Edits to an antibody Fv against an immunity protein 30 domain-containing protein

The target, a Bacteroidota immunity protein 30 domain-containing protein: MDIETLVQRLNAINPNDESLYEVDAIIALLNNLDVHEAKKAIEPLLKIFERLDEGHYDGVLWSIIHGIEGLKEYEDDLIVSVNRCPNEYNLLMINRILNSGQRTFKSTDYLSLLQDLHRDNKLSPYLKGEIGDYIDRHS

The starting Fv: VH: QITLKESGPTLVKPTQTLTLTCTVSGFSLTKNGVHWIRQPPGKALEWLGVIWPFGYKYYNAAFMSRLTITKDNSKNQVVLTMNNMDPVDTATYYCARSSGLYYSVDYWGQGTLVTVSS VL: DIQMTQSPSSLSASVGDRVTITCKASQDNGGSLAWYQQKPGKAPKLLIYDVTTRQTGVPDRFSGSGYGTDFTFTISSLQPEDIATYFCQQSYGNTWTFGQGTKLEIK

This is the structural model for those sequences.
């Protein structure tokens, strides 16, 4: 199965119902592709987090985190995703980068990015609380 | 307050089927996973399996042939069924809530000791 | 399947000592590891998740570190109430594995 078909299947996933569980099968198929082709799934995978309702917690979402991290070279796509639609999972991925000791990527300072988001009045109080916690951990 | 409580028989004979019920309060089974974990007396914790919000299940391979986890979201209940019990299955059985964003469990039931003997 | 080797299996230390417990995974699991404390007759309690992060209400003397396959749990200054068995726990591919435990006693 080619990458274009797999990307179409990822884009069709509703993460707020049982179709979320299709992601495990898709990630397994991505592992059979050449790595440069499989990296085309990073943005579609991040967009699954962007469609997820706040407060939904399912272990299969960690398959997405580990899948993206295992493909590597995801930082550009992650920063774009965070700027477009900050959410519990893409912000968790920023915190995981900070935990590893990496403070910057190209022109982006991750702590500054979190501080800018924390000042954004459009974000929910819950998400701002999580951002505040991440800032406190790394300041 | 988040709580989990295991209930069911405390004595089972070899070859019988064990059924344990975990009743949860303070969180929704539609938003969090629940794990079953056991501990033989004086021994290590053994992960048995998990049921996720939309019904997906993962089992420890060592037990999957005789283990079933089901749930009823409206009753706040998660049920463990384990067939063909043996004296080596004597253990304290816990249910535990999957923590929010992380691969860990943050709230545990008090556990129930199940003894398997003739 | 990932196997966890926890060491030592038991240890005795004095109040105020620095205590170190290790877990080694058979292969790199993507860095998801937790540490639990279990006091006699009680359910385990989560202390540290995501390798390094303390759960709310856990004292500063407890810390975690690690990279790849090698993980360390440290009590910087042992207190009498820290008598317990300690377990590491990892997950990979949606399955979970506990270490065999470390029984900590006060001399």
């Amino acid at each position: 199965m080619d990458i274009e078909t797999l990307v179409q299947r990822l884009n069709a996933i509703n993460p707020n119902d049982e179709s979320l569980y299709e992601v495990d099968a898709i990630i397994a198929l991505l592992n059979n592709l050449d790595v440069h082709e499989a990296k085309k799934a990073i943005e579609p995978l991040l967009k699954i987090f962007e469609r997820l309702d706040e407060g939904h917690y399912d272990g299969v979402l960690w398959s997405i985190i580990h899948g993206i991290e295992g493909l590597k070279e995801y930082e550009d796509d992650l920063i774009v995703s965070v700027n477009r639609c900050p959410n519990e999972y893409n912000l968790l991925m920023i915190n995981r980068i900070l935990n590893s000791g990496q403070r910057t990527f190209k022109s982006t300072d991750y702590l500054s990015l979190l501080q800018d988001l924390h000042r954004d009045n459009k974000l929910s109080p819950y998400l701002k609380g999580e951002i505040g916690d991440y800032i406190d951990r790394h300041s | 307050q988040i709580t989990l409580k295991e209930s069911g028989p405390t004595l089972v004979k070899p070859t019988q089927t064990l059924t344990l019920t975990c009743t949860v309060s303070g969180f929704s089974l539609t938003k969090n996973g629940v794990h079953w974990i056991r501990q033989p007396p004086g021994k290590a914790l053994e992960w048995l399996g998990v049921i996720w919000p939309f019904g997906y299940k993962y089992y420890n391979a060592a037990f999957m042939s005789r283990l079933t986890i089901t749930k009823d979201n409206s009753k706040n209940q998660v049920v463990l069924t384990m067939n063909n019990m043996d004296p080596v299955d004597t253990a304290t059985y816990y249910c535990a809530r999957s923590s929010g964003l992380y691969y860990s469990v943050d709230y545990w039931g008090q556990g129930t000791l199940v003894t398997v003997s003739s | 399947d990932i196997q966890m080797t926890q060491s030592p299996s038991s240890l005795s230390a004095s109040v105020g000592d620095r205590v170190t417990i290790t877990c080694k995974a058979s292969q790199d699991n993507g860095g998801s590891l937790a540490w639990y404390q279990q006091k006699p007759g009680k359910a385990p309690k989560l202390l540290i998740y995501d390798v390094t992060t303390r759960q709310t209400g856990v004292p500063d003397r407890f810390s975690g570190s690690g990279y790849g396959t090698d993980f360390t749990f440290t009590i910087s200054s042992l207190q009498p109430e820290d008598i317990a068995t300690y377990f590491c726990q990892q997950s990979y591919g949606n399955t979970w594995t506990f270490g065999q435990g470390t029984k900590l006693e006060i001399k």

The site combined several helices with a loop running from Glu54 to Asp58. The heavy chain covered that loop, Tyr21, Trp62 and Leu92, while the light chain reached Arg96, Asn99 and Arg137. Binder residues are marked heavy or light and numbered sequentially along each chain; unmarked residues are the target's. Nothing was measured: all structures and effects on binding were computed.

1. Heavy glycine 33 to alanine gave a variant predicted to bind far less strongly than the starting design. The glycine had only grazed Tyr57, and with alanine the complex could not be placed reliably. There may have been no room for a methyl group, or the loop may have needed glycine's backbone freedom.

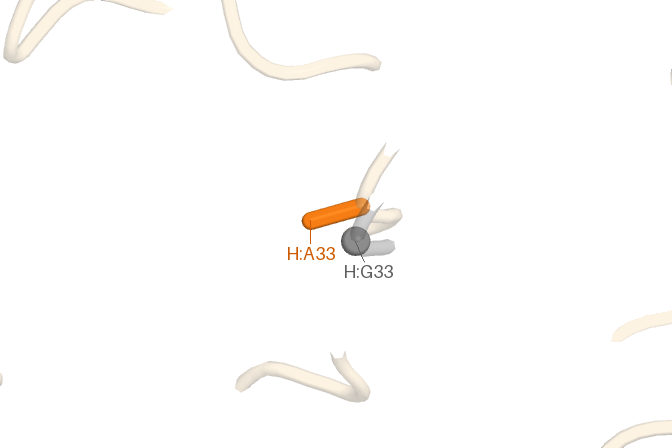
Heavy glycine 33 to alanine, with no target residue near enough to draw; close-ups show old side chains gray, new ones orange and target residues blue. Throughout, dashed lines are the polar contacts of just the one model drawn; a bond that most other predictions lack is treated as absent in the text.

2. With heavy phenylalanine 54 to aspartate, the modelled interaction lost a great deal of strength. The ring had lain against Asn16, Asp17, Glu18, Tyr21 and His56. Aspartate kept Tyr21 and hydrogen-bonded to His56, but sat near Asp58, and neighbouring contacts fell away. Lost packing and charge repulsion probably both contributed.

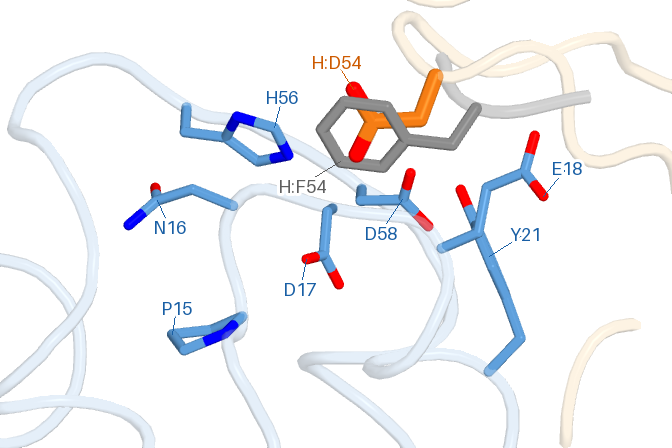
Heavy phenylalanine 54 to aspartate, with target Asn16 to Glu18, Tyr21, His56 and Asp58.

3. When heavy tryptophan 52 to arginine was applied, predicted binding went down. Arginine met Tyr21, Asp58 and Gly59, as tryptophan had, and added a salt bridge to Asp58, while heavy Tyr103 lost its hydrogen bond to the Gly59 backbone. Pairing the charge apparently could not replace the broad indole.

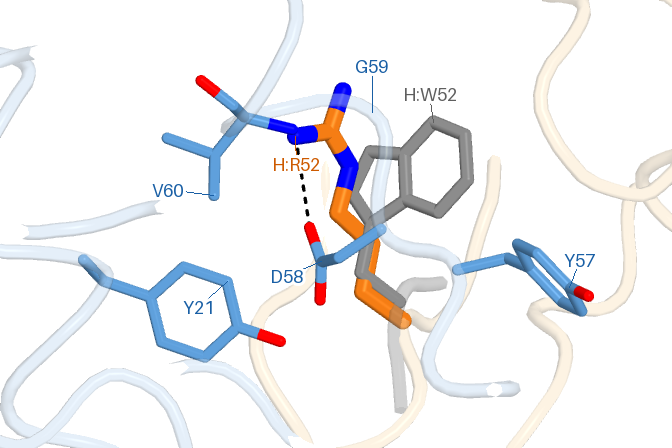
Heavy tryptophan 52 to arginine, with target Tyr21, Asp58 and Gly59.

4. Introduced together, heavy tryptophan 52 to asparagine and light glycine 30 to tryptophan impaired computed binding. The asparagine hydrogen-bonded to Asp58 but no longer reached Gly59. Light Trp30 kept the backbone bond to Arg96 and rested against Glu69. Removing the heavy-chain indole was again a plausible cost, though this step did not separate the edits.

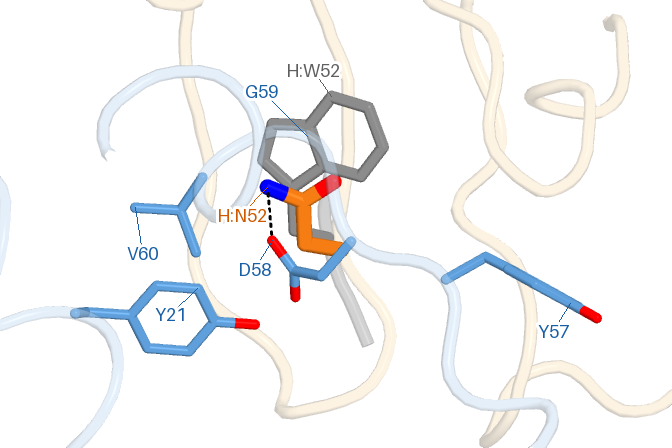
Heavy tryptophan 52 to asparagine, with target Tyr21, Asp58 and Gly59.

5. The variant carrying heavy glycine 33 to alanine and light tyrosine 49 to histidine was predicted to bind less strongly than the running best. Neither new residue held a stable contact. The tyrosine's hydrogen bond to Arg137 disappeared, as did heavy Lys31's backbone bond to Tyr57 and heavy Pro53's packing against Asp58. Step 1 made alanine the likelier cause, though the milder loss here was unexplained.

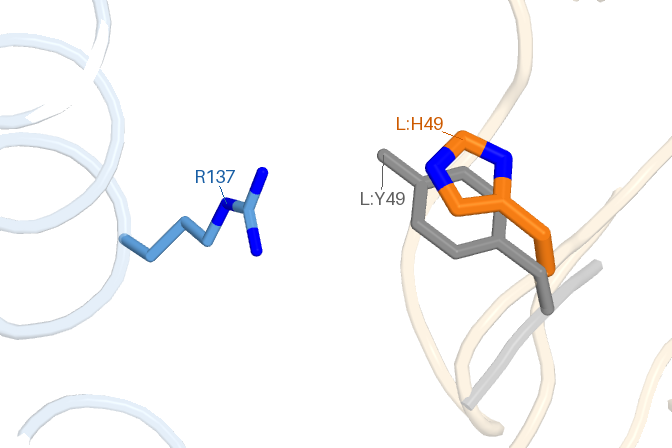
Light tyrosine 49 to histidine, with target Arg137.

6. With heavy lysine 31 to histidine and heavy phenylalanine 54 to tyrosine, the modelled interaction kept about the same strength. Histidine preserved the backbone bond to Tyr57 and added packing against Gly55 and His56. Tyrosine retained most of the ring contacts and hydrogen-bonded to His56 and the Asn16 backbone. The additions brought no net benefit.

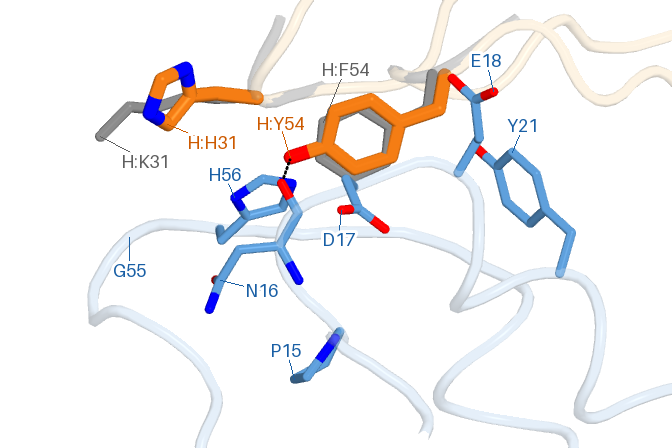
Heavy lysine 31 to histidine and heavy phenylalanine 54 to tyrosine, with target Asn16, Tyr21, Gly55 and His56.

7. On changing light tyrosine 49 to glutamate, predicted binding stayed roughly flat. This framework position lost its hydrogen bond to Arg137, and glutamate formed no lasting salt bridge in return. The original bond seemed to contribute little.

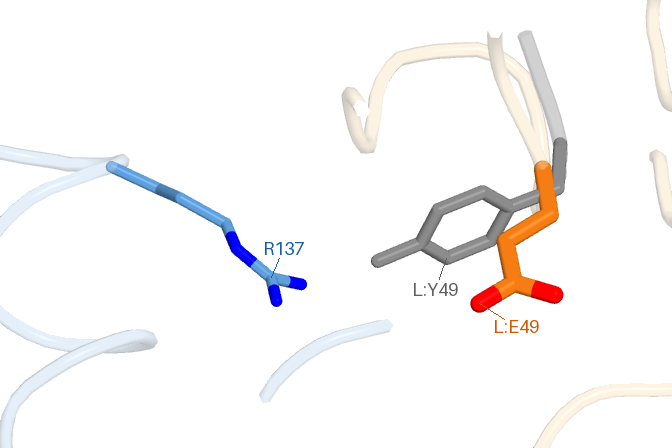
Light tyrosine 49 to glutamate, with target Arg137.

8. Light threonine 53 to serine had little effect on computed binding. Threonine had leaned against Arg137, whereas serine, a methyl group smaller, hydrogen-bonded to it, apparently an even trade.

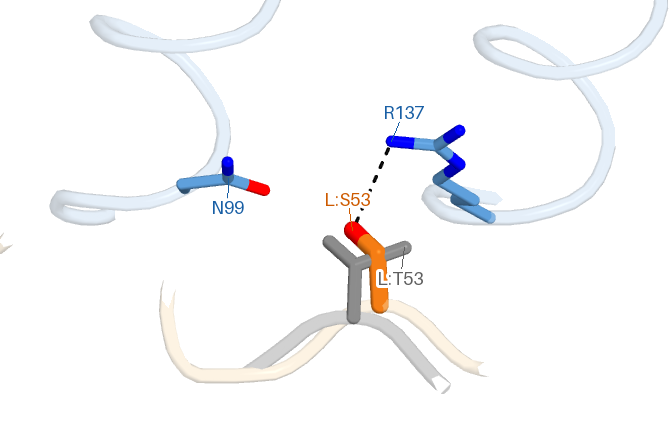
Light threonine 53 to serine, with target Asn99 and Arg137.

9. The light tyrosine 49 to lysine variant was expected to bind about as strongly as the running best. The bond to Arg137 went again and lysine found no steady partner, while heavy Leu101 picked up Leu92. Tolerance of either charge suggested a peripheral position.

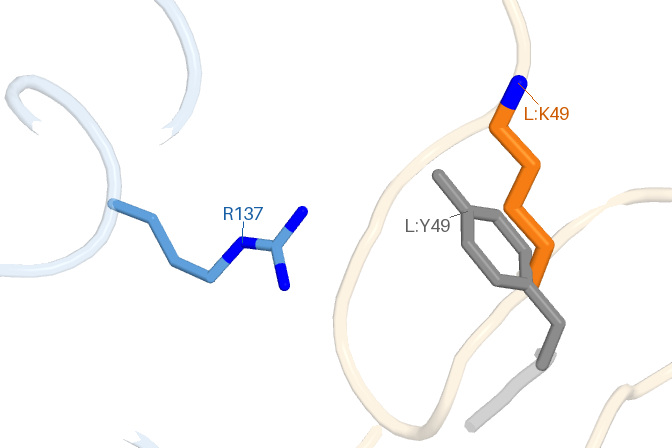
Light tyrosine 49 to lysine, with target Arg137.

10. With light serine 32 to asparagine, the predicted interaction roughly held its strength. Serine had just brushed His66; asparagine settled against Trp62. Light Asp50 lost its salt bridge to Arg96 and light Asn94 its hydrogen bond to Asp24, losses that were presumably small or offset by the new packing.

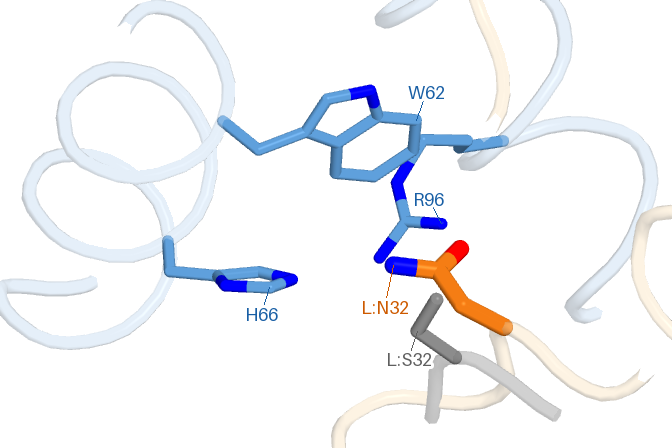
Light serine 32 to asparagine, with target Trp62, His66 and Arg96.

11. After heavy tyrosine 102 to phenylalanine, modelled binding stayed about level. Either ring lay against Leu92, so the hydroxyl appeared dispensable. Elsewhere, light Asp50 gained a salt bridge to Arg137 and light Asn94 lost its bond to Asp24.

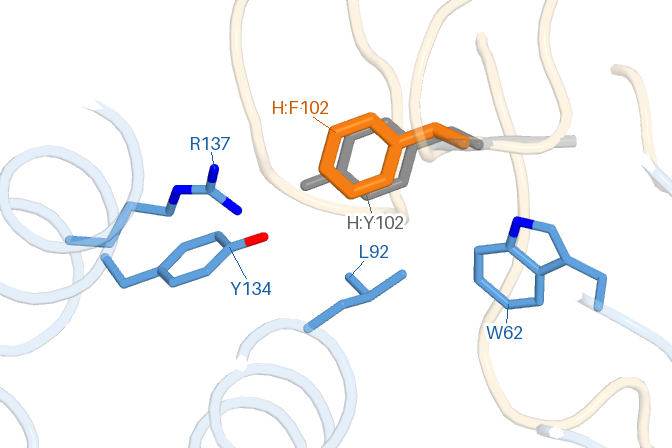
Heavy tyrosine 102 to phenylalanine, with target Trp62, Leu92, Tyr134 and Arg137.

12. Heavy tyrosine 56 to leucine improved predicted binding, and this variant became the running best. Both side chains packed against Tyr21. No contact was gained; heavy Trp52 drew away from Tyr21, and light Asn94 lost its bond to Asp24. A compact aliphatic group may have fitted the target ring better, but the contacts did not explain the gain.

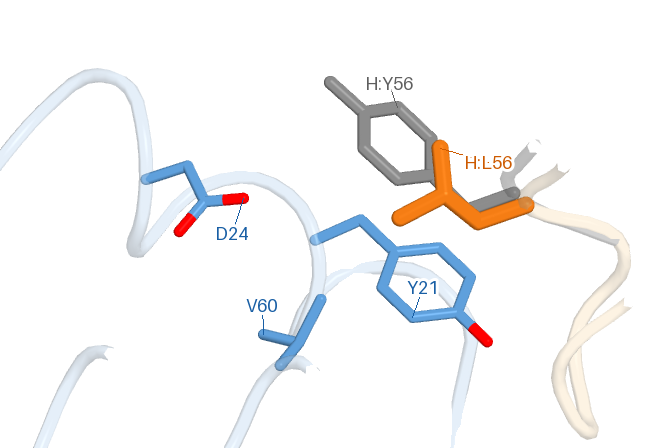
Heavy tyrosine 56 to leucine, with target Tyr21, Asp24 and Val60.

13. Adding heavy phenylalanine 54 to aspartate and light glycine 30 to lysine gave a variant computed to bind less strongly than the running best. Aspartate again gave up most of the ring's packing and approached Asp58. Lysine lay along Glu69 and Arg96, its backbone bonding to Asn99 instead of Arg96. The pose shifted, breaking heavy-chain backbone bonds to Tyr57 and Trp62. The loss echoed step 2, but lysine's share was unknown.

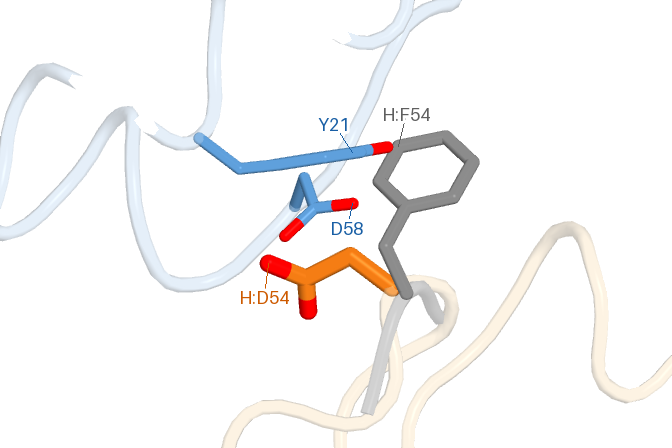
Heavy phenylalanine 54 to aspartate, with target Tyr21 and Asp58 and the old binder laid onto the new pose.

14. With heavy lysine 31 to arginine and light asparagine 94 to serine, the modelled interaction gained strength, and both edits were carried forward. Arginine kept the backbone bond to Tyr57, packed against His56 and hydrogen-bonded to the Glu54 backbone, a natural partner for a guanidinium group. Serine gave up asparagine's faint contact with Asp24. Meanwhile light Gly31 bonded to Arg96, and light Ser32 and light Tyr92 engaged His66. Neither edit could be credited alone.

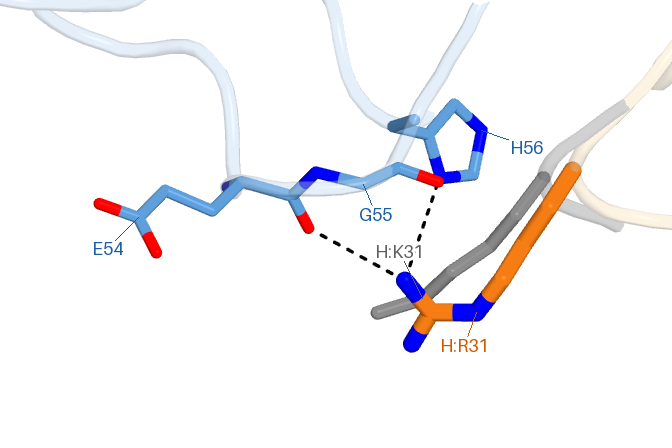
Heavy lysine 31 to arginine, with target Glu54, Gly55 and His56.

15. When light glycine 30 to arginine was applied, predicted binding fell sharply. Arginine made a salt bridge to Glu69 and a hydrogen bond to Tyr74, but brought its charge close to Arg96. The backbone bonds from light positions 30 and 31 to Arg96 were lost, along with light Asp50's salt bridge and light Ser32's bond to His66. Disturbing this arrangement probably outweighed the new contacts.

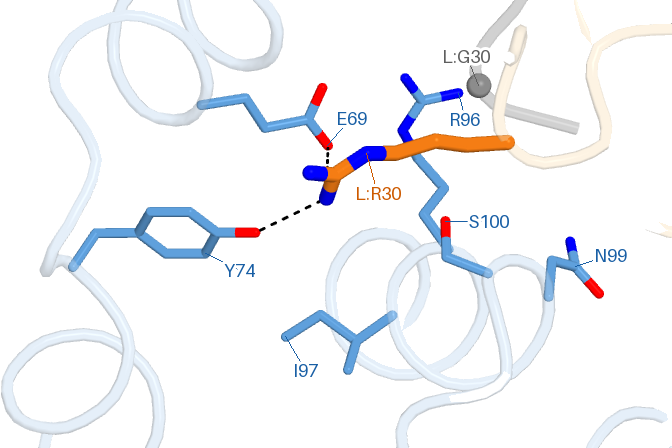
Light glycine 30 to arginine, with target Glu69, Tyr74, Arg96 and Asn99 and the old binder laid onto the new pose.

16. Introducing light glycine 31 to glutamine improved computed binding, and the edit was kept. Like glycine, glutamine bonded to Arg96 through its backbone, while neighbouring light Gly30 gained a backbone bond to His66. With no side-chain contact to account for it, the benefit may have come from the loop's conformation.

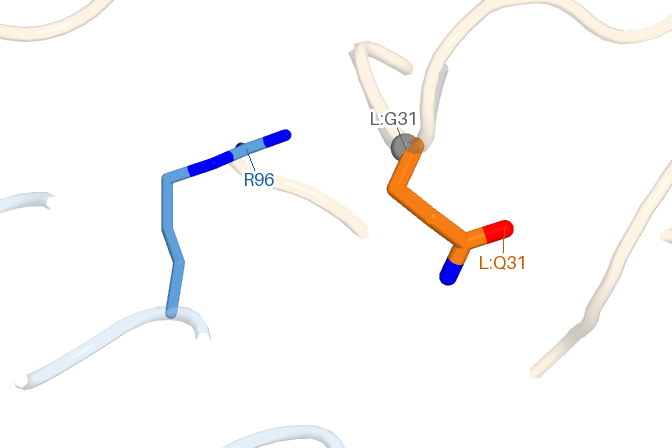
Light glycine 31 to glutamine, with target Arg96.

17. The light serine 32 to glutamine variant was predicted to bind less strongly than the running best. Glutamine kept the hydrogen bond to His66 and pressed against it and Trp62. However, heavy Tyr103 and light Gly30 lost hold of His66, and heavy Leu101 left Leu92. Since the shorter asparagine had been tolerated in an earlier background, crowding seemed plausible.

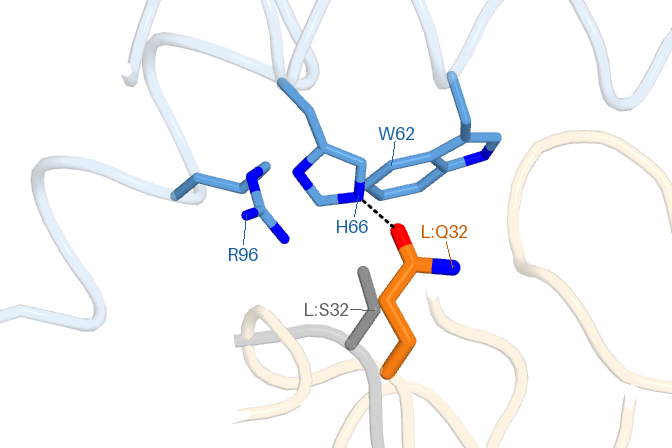
Light serine 32 to glutamine, with target Trp62, His66 and Arg96.

The best design overall came from step 16: VH: QITLKESGPTLVKPTQTLTLTCTVSGFSLTRNGVHWIRQPPGKALEWLGVIWPFGLKYYNAAFMSRLTITKDNSKNQVVLTMNNMDPVDTATYYCARSSGLYYSVDYWGQGTLVTVSS VL: DIQMTQSPSSLSASVGDRVTITCKASQDNGQSLAWYQQKPGKAPKLLIYDVTTRQTGVPDRFSGSGYGTDFTFTISSLQPEDIATYFCQQSYGSTWTFGQGTKLEIK

It carried heavy Leu56, heavy Arg31, light Ser94 and light Gln31. Its interface was modelled with confidence, and it was predicted to bind far more strongly than the start.

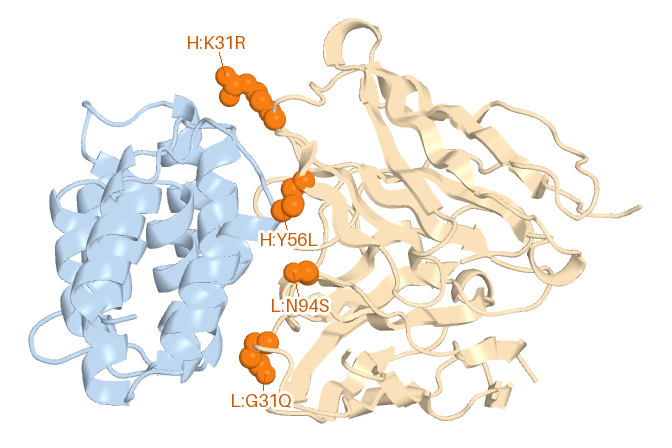
The final complex, with the target pale blue, the binder pale orange and side chains that differ from the start as orange spheres.

On the heavy chain, the predictions favored a nonpolar cluster around the target's Tyr21: tryptophan at 52, an aromatic ring at 54 and leucine at 56. Beside the target loop they favored heavy Gly33 and heavy Arg31, the latter assessed only together with light Ser94. Heavy Leu101 and heavy Tyr103, never varied, joined a ring at heavy 102 in covering the patch around Trp62 and Leu92.

On the light chain, they favored glycine at 30, glutamine at 31 and a small polar residue at 32, holding the target's His66 and Arg96 largely through backbone bonds. Light 49 accepted either charge, and light 53 accepted serine. The choices to avoid were alanine at heavy 33, polar replacements for heavy Trp52, an acid at heavy 54 beside Asp58, arginine at light 30 beside Arg96, and glutamine at light 32. Against this target, a new salt bridge was no guarantee of stronger predicted binding.